# A minibinder against a helical face of a radical SAM protein

How can a binder grip a surface where oily side chains alternate with amides, hydroxyls and acids? Covering the nonpolar parts is favorable, but each polar group taken out of water needs a new partner. This is the problem posed by a largely helical site on the target, a radical SAM protein from Bacillales.

Target sequence: MSNYFHYVERLGIEIPVLDVDWEAYPSEVRVEILLRWEQIRGAIPDRIMKLEASIIYKQNQLDREDDFPTSCRLNSEIADLASIINDLHLWFRVNQDLESKTHH

Starting 68-residue minibinder: SERERVEEQFALIEEARKAFEDGKLSKEEKEELLDKYEEYLENGEIIDETLRYIYEALVKVMRKALGR

This is the structural model for those sequences.
């Protein structure tokens, strides 16, 4: 189970890290990976909601902030949280095939 | 692709934020940038809710700096 997933602290979840092409795994192993990924994916919406709550909290602070350097720091923190949410949305779209990724 | 477009918009916003904060823009350029981003928010051209969070926060900082 953990051999195919690594925790990414920035995202707060495990993501699949495969050492060979998907097609090279035995079917039993592919099923195991897909089932675990479904469990991890199921937690992504709750993670996103918590990050959104943090953004809203910081936006309210920004509304009341009179110190410009602090306003810039809050802006940077919001941007970073939004970037994390964007990455989580993209991982959430990775489905059972793991080959069905958005193209560049 | 959608991912490439979203990533390009994140990068553009980051560059704009740095240019605004570093004082490399004239007051007139800062006001034009603020007008552009306010129009983005009003017209709903933002393709991703996450980008909306960034645009909203940046506009708030820009308004504070320009007294608007």
């Amino acid at each position: 189970m953990s051999n195919y997933f690594h925790y990414v602290e920035r995202l707060g979840i495990e993501i699949p890290v495969l050492d060979v092409d998907w097609e090279a795994y035995p079917s039993e192993v592919r099923v195991e990976i897909l089932l675990r990924w479904e469990q991890i994916r199921g937690a992504i919406p709750d993670r996103i909601m918590k990050l959104e709550a943090s953004i809203i909290y910081k936006q309210n602070q920004l509304d009341r902030e009179d110190d410009f350097p602090t306003s810039c720091r809050l802006n940077s923190e919001i941007a970073d949280l939004a970037s994390i949410i964007n990455d989580l949305h993209l991982w959430f779209r990775v489905n059972q095939d793991l080959e069905s990724k958005t193209h560049h | 692709s959608e991912r490439e477009r979203v990533e390009e918009q994140f990068a553009l916003i980051e560059e704009a934020r740095k240019a605004f904060e570093d004082g490399k823009l004239s007051k007139e350029e800062k006001e034009e940038l603020l007008d552009k981003y306010e129009e983005y928010l009003e017209n709903g051209e933002i393709i991703d809710e996450t980008l909306r969070y960034i645009y909203e926060a940046l506009v708030k900082v820009m308004r504070k700096a320009l007294g608007r």

Every structure and every effect on binding here comes from computation, not experiment. Each mutant is compared with the reference, the best design so far, and its changes are carried forward only if it becomes the new reference. All changes are in the binder, and target residues are marked as such.

## The face of helix 3

Do Glu2Gln, Glu56Gln and Lys60His together improve or worsen predicted binding? They worsen it greatly. In the reference, Glu56 hydrogen-bonds to target Gln59, and Lys60 lies against target Leu62 and forms a salt bridge with target Asp63. Glu2 has no steady partner. The mutant cannot be placed reliably, perhaps partly because histidine is shorter than lysine and mostly uncharged.

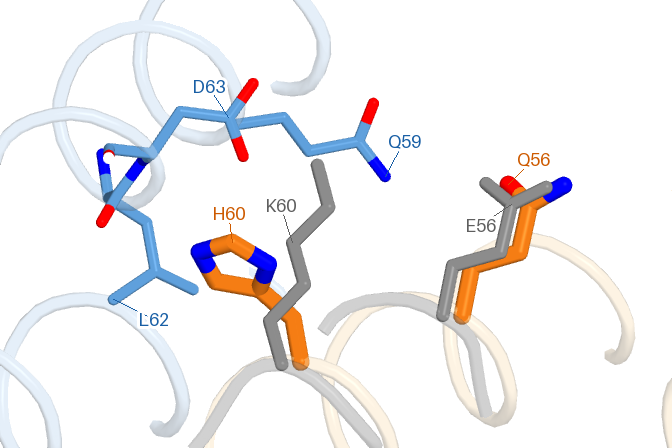
Lys60His and Glu56Gln are shown with old side chains gray, new ones orange, and target Gln59, Leu62 and Asp63 blue. Each close-up shows one of several predicted models, with close polar atoms joined by dashes; some don't hold up in repeat predictions, and the text doesn't count them.

True or false: the Arg3Gln, Ile54Asn, Ala57Ser mutant is predicted to bind less tightly than the reference. False; it is predicted to bind far more tightly, and becomes the reference. Ser57 keeps alanine's contact with target Ile78 and adds a hydrogen bond to target Asn75. Gln3 still meets target Leu90, while Asn54 retains target Ala79 but loses target Ala82, and Tyr53 loses its hydrogen bond to target Glu52. Pairing a small hydroxyl with an amide plausibly helps, though the three changes share the credit.

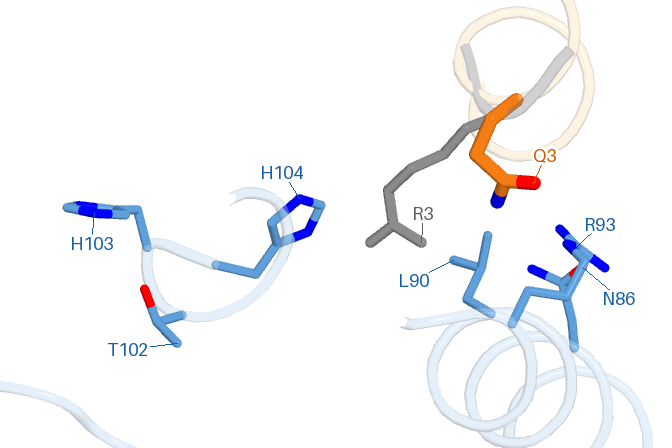
Arg3Gln is shown near target Asn86, Leu90 and Arg93.

Are Gln3Leu, Phe20Leu and Lys60Arg a help, a hindrance, or neither for modelled binding? A large hindrance. Gln3 had rested on target Leu90, Phe20 had grazed target Phe68, and Lys60 had paired with target Asp63. Arginine keeps the positive charge, yet no dependable complex emerges, leaving the cause unclear.

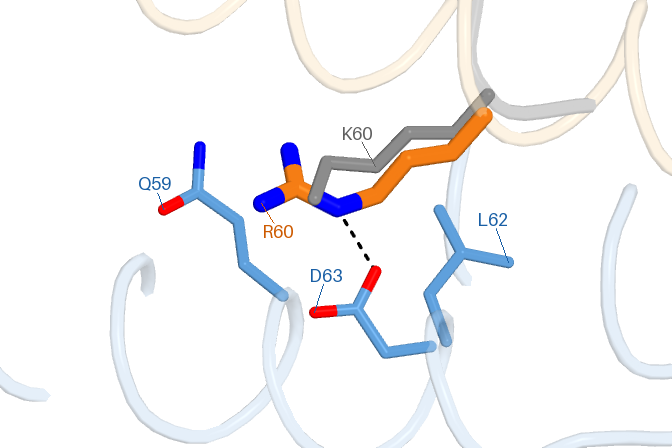
Lys60Arg appears beside target Gln59, Leu62 and Asp63.

Would Leu58Ile, Lys60Tyr and Lys64Gln help or hurt the predicted interaction? Hurt, badly. The reference has a backbone hydrogen bond between Leu58 and target Asn75, and Lys64 bonds to the backbone of target Leu62, Asp63 and Glu65. The mutant's placement is uncertain, but removing two positive charges beside this acidic stretch is probably costly.

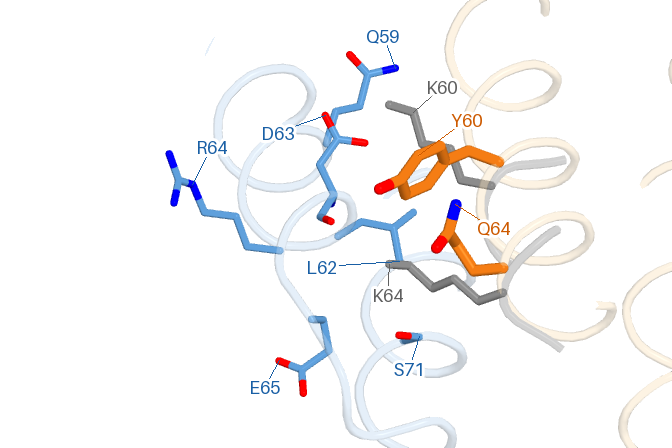
Lys64Gln and Lys60Tyr are overlaid on the reference pose near target Leu62, Asp63 and Glu65.

Are Asn54Asp, Ser57Met and Lys60Met expected to compromise binding? Yes, severely. No trustworthy arrangement is found. Methionine can reproduce neither serine's hydrogen bond to target Asn75 nor lysine's salt bridge, and aspartate would bring a charge against nonpolar target Ala79. Any of these could contribute.

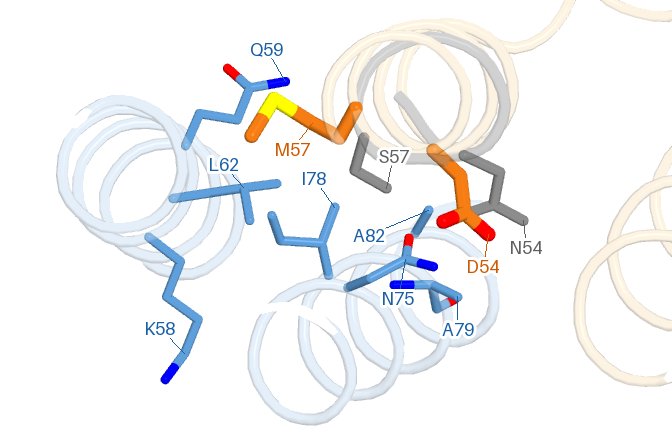
Ser57Met and Asn54Asp are overlaid on the reference pose near target Asn75, Ile78 and Ala79.

## The middle of the site and its flanks

Should the Glu21Gln, Asn54Ser, Glu56Tyr mutant be considered a downgrade? Yes, a predicted downgrade. Gln21 preserves the contact with target Cys72, but the shorter Ser54 only skims target Ala79 and Asn75. Tyr56 trades a hydrogen bond to target Gln59 for glancing contacts, so a looser fit seems likely.

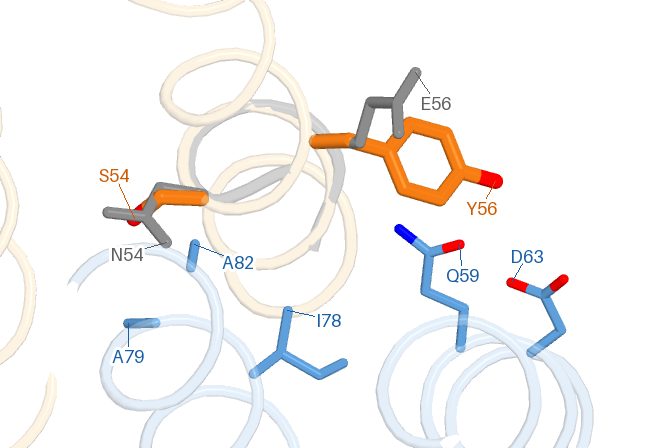
Asn54Ser and Glu56Tyr appear with target Gln59, Asp63 and Ala79.

Do Val6Ala, Asn54Phe and Leu58Asp improve or worsen computed binding? They worsen it sharply. Phe54 extends from target Ala79 to target Ala82 and Ser83, and Asp58 hydrogen-bonds to target Asn75. However, Phe10 loses target Ala82 and Ser83, Arg17 leaves target Ser76, and position 6 no longer brushes target Asn86. The new ring may be crowding helix 1 off the surface.

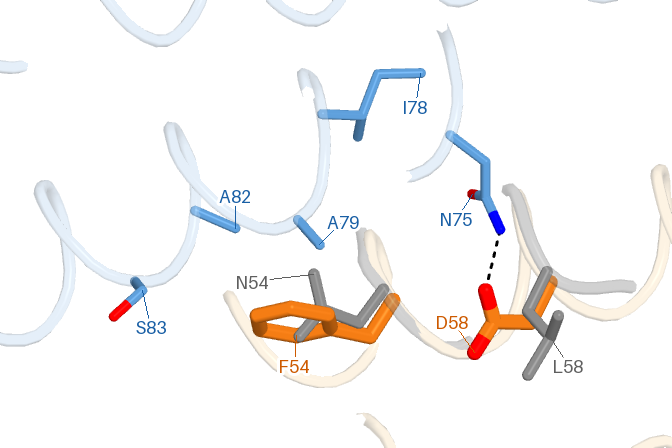
Asn54Phe and Leu58Asp are drawn with target Asn75, Ala79, Ala82 and Ser83.

True or false: Glu7Tyr, Phe10Gln and Lys60Glu weaken predicted binding. True, by a wide margin. In the reference, Glu7 hydrogen-bonds to target Asn86, and Phe10 covers target Ala82, Ser83 and Asn86. The mutant has no reliable placement. Losing that aromatic cover and facing target Asp63 with another acid are both plausible causes.

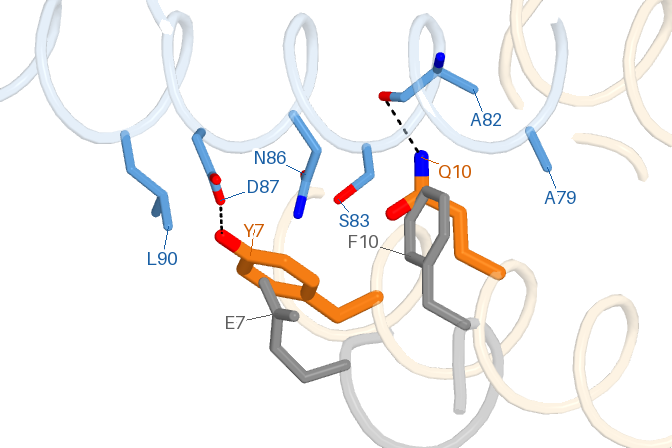
Glu7Tyr and Phe10Gln appear near target Ala82, Ser83, Asn86 and Asp87.

What is your verdict on Leu58Tyr, Lys64Asp and Ala65Phe: help, hindrance, or neither? A major predicted hindrance. Aspartate cannot donate the hydrogen bonds that Lys64 offers the target backbone, and the rings may not fit where Leu58 meets target Asn75 and Ala65 meets target Phe68. With the mutant's position unresolved, this remains inference.

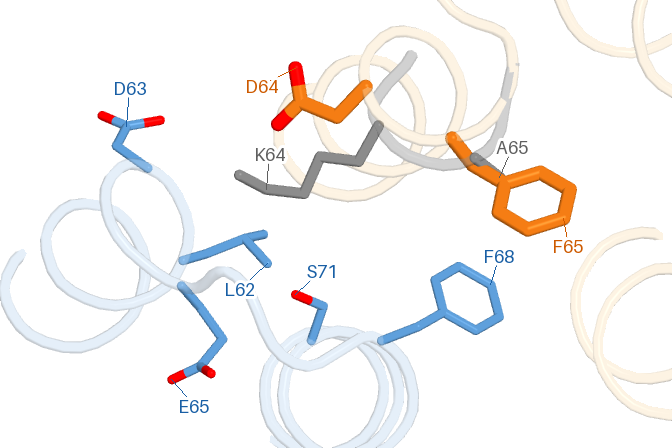
Lys64Asp and Ala65Phe are overlaid on the reference pose beside target Leu62, Glu65 and Phe68.

Would Gln3Arg, Glu7Asp and Ser57Ala help or hurt the modelled interaction? Hurt. Arg3 still touches target Leu90, but Ala57 gives up the hydrogen bond to target Asn75, and Asp7 loses the one to target Asn86 while staying near like-charged target Asp87. New bonds from Tyr53 to target Glu52 and Lys60 to target Gln59 apparently do not compensate.

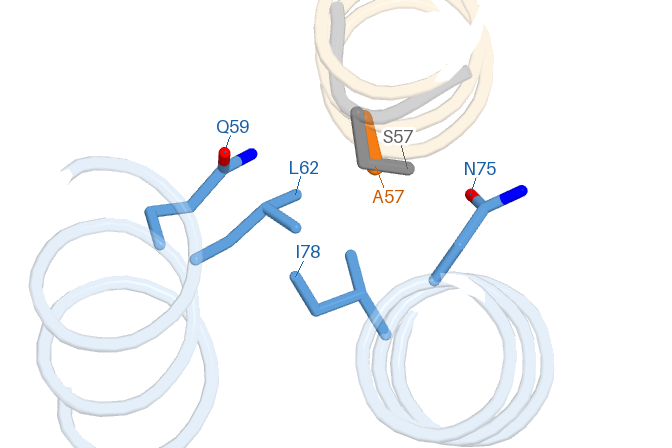
Ser57Ala is shown with target Asn75 and Ile78.

## Around binder positions 53 and 57

Do Glu7Asn, Glu49Arg and Tyr53Trp compromise predicted binding? No, they strengthen it, and this mutant becomes the reference. Asn7 keeps the hydrogen bond to target Asn86 without placing a negative charge near target Asp87. Arg49 forms a salt bridge with target Glu52, where glutamate had no steady partner. Trp53 covers target Glu52 and Ile55, as tyrosine did, and also target Ile56 and Gln59. Elsewhere, Asn54 regains target Ala82. Better charge matching and broader packing may both contribute.

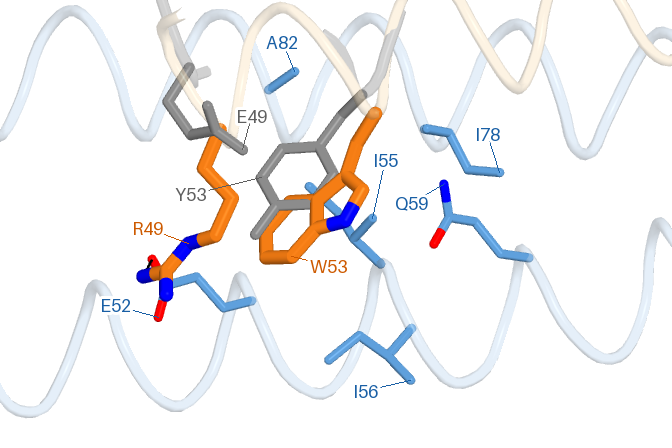
Tyr53Trp and Glu49Arg appear with target Glu52, Ile55, Ile56 and Gln59.

Is the Arg17Val, Glu21His, Trp53Met mutant a downgrade from the reference? Yes, it is computed to be one. Two faint contacts grow firmer, as Val17 settles on target Ala79 and His21 hydrogen-bonds to target Asn75 and Ser76. But Met53 misses target Ile56, and Gln3 and Asn7 lose their bonds to target Asn86, which seems to outweigh the gains.

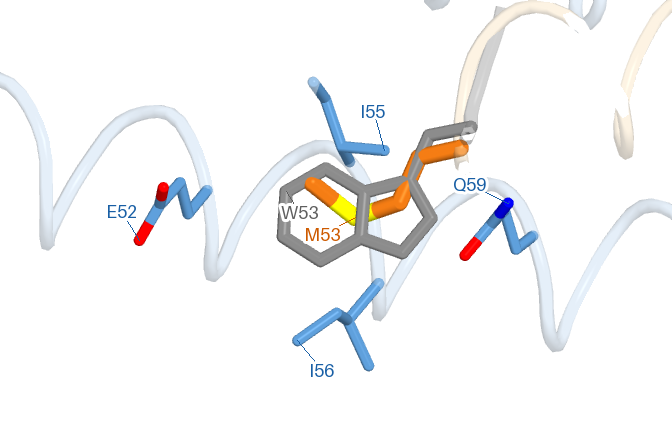
Trp53Met is drawn beside target Glu52, Ile55, Ile56 and Gln59.

Can you tell whether Gln3Asn, Arg17Leu and Ser57Asn improve or worsen expected binding? They make it much worse. Gln3 had hydrogen-bonded to target Asn86 and Arg93, whereas Arg17 made only light contact. The mutant cannot be positioned with confidence. Asparagine might be too short at position 3, or too large for serine's place by target Asn75 and Ile78.

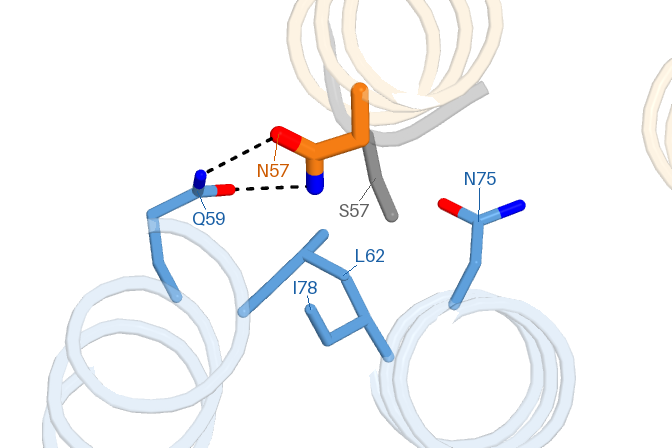
Ser57Asn appears among target Gln59, Leu62, Asn75 and Ile78.

True or false: the Gln3Glu, Arg49Lys, Trp53Tyr mutant is modelled to bind less tightly. True, far less tightly. Glu3 exchanges its hydrogen bonds for a salt bridge with target Arg93, but Lys49 fails to hold target Glu52, and Tyr53 keeps only target Gln59. Even conservative changes can evidently loosen this patch.

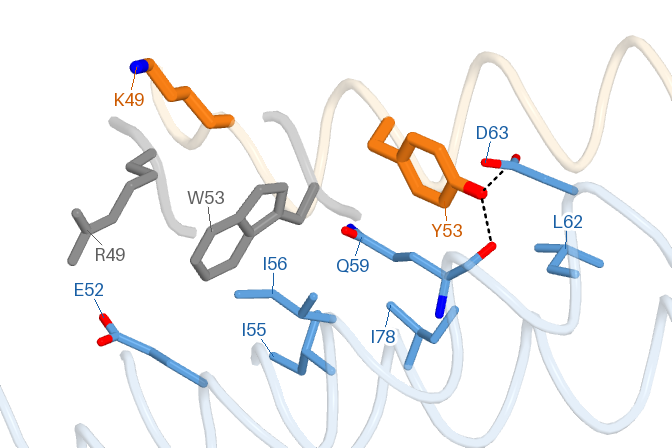
Trp53Tyr and Arg49Lys are shown with target Glu52, Ile55, Ile56 and Gln59.

## Helix 1 alongside helix 3

Are Val6Leu, Phe10Tyr and Arg17Ala a help, a hindrance, or neither? A large hindrance to predicted binding. Val6 and Arg17 had only grazed the target, while Phe10 lay across target Ala82, Ser83 and Asn86. An added hydroxyl or a bulkier neighbor might disturb that fit, but there is no dependable complex to inspect.

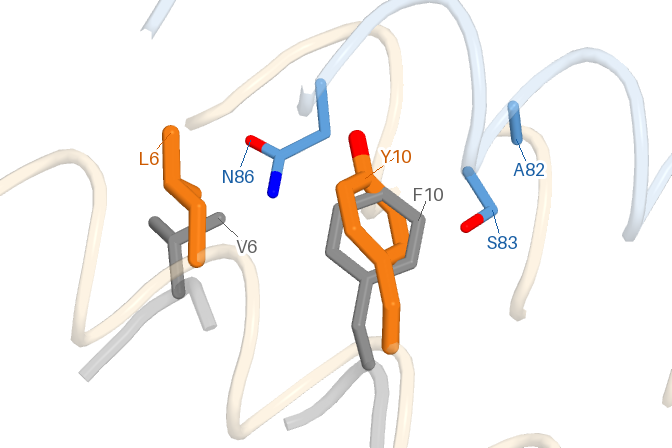
Phe10Tyr and Val6Leu are overlaid on the reference pose by target Ala82, Ser83 and Asn86.

Would Glu14Gln, Leu58Trp and Ala65Gly help or hurt the computed interaction? Hurt, greatly. Trp58 retains the backbone hydrogen bond with target Asn75, but Gly65 scarcely reaches target Phe68, position 14 loses its light touch on target Ala79, and Asn54 leaves target Ala82. These modest losses do not fully explain the drop; glycine may also destabilize the helix.

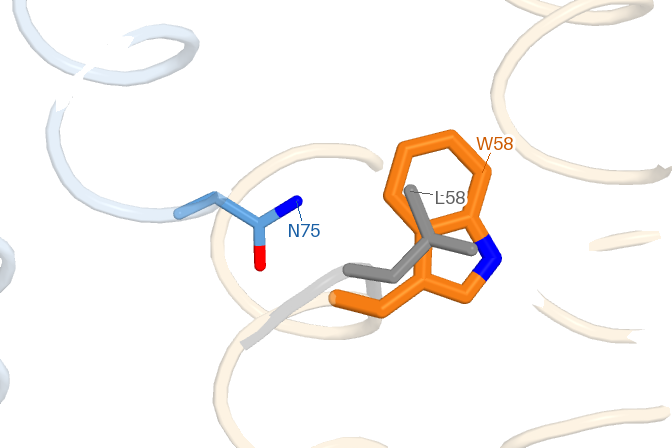
Leu58Trp is drawn next to target Asn75.

## The whole interface

The best design carries Arg3Gln, Glu7Asn, Glu49Arg, Tyr53Trp, Ile54Asn and Ala57Ser. Its interface is confidently modelled, and its predicted binding is far better than the starting design's.

Its sequence: SEQERVNEQFALIEEARKAFEDGKLSKEEKEELLDKYEEYLENGEIIDRTLRWNYESLVKVMRKALGR

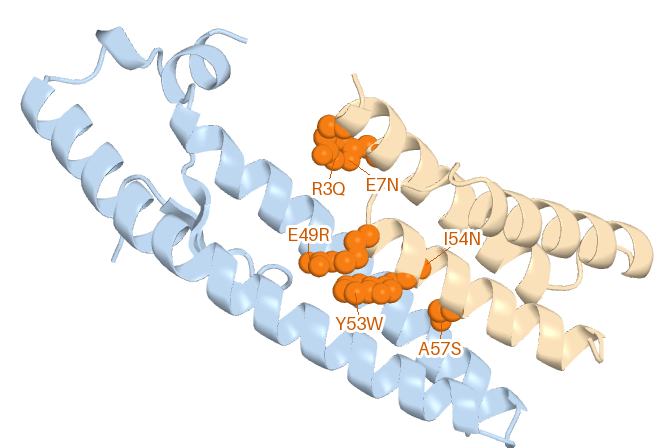
The final complex shows the target in pale blue, the binder in pale orange, and side chains that differ from the start as orange spheres.

On helix 1, the predictions favor neutral amides at positions 3 and 7 beside target Asn86, with phenylalanine at 10. On helix 3, they favor arginine at 49 for target Glu52, tryptophan at 53 over target Ile55 and Ile56, asparagine at 54 against target Ala79, and a small hydroxyl at 57 for target Asn75. Lysines at 60 and 64 engage target Asp63 and the nearby backbone, while compact Thr50, Val61 and Ala65 supply packing.

The predictions disfavor mutants that replace Lys60, Lys64, Phe10 or Leu58, add bulk at 54 or 57, or shrink Trp53. Because every change is tested alongside others, these preferences are inferred from combinations, and no single position's contribution is established.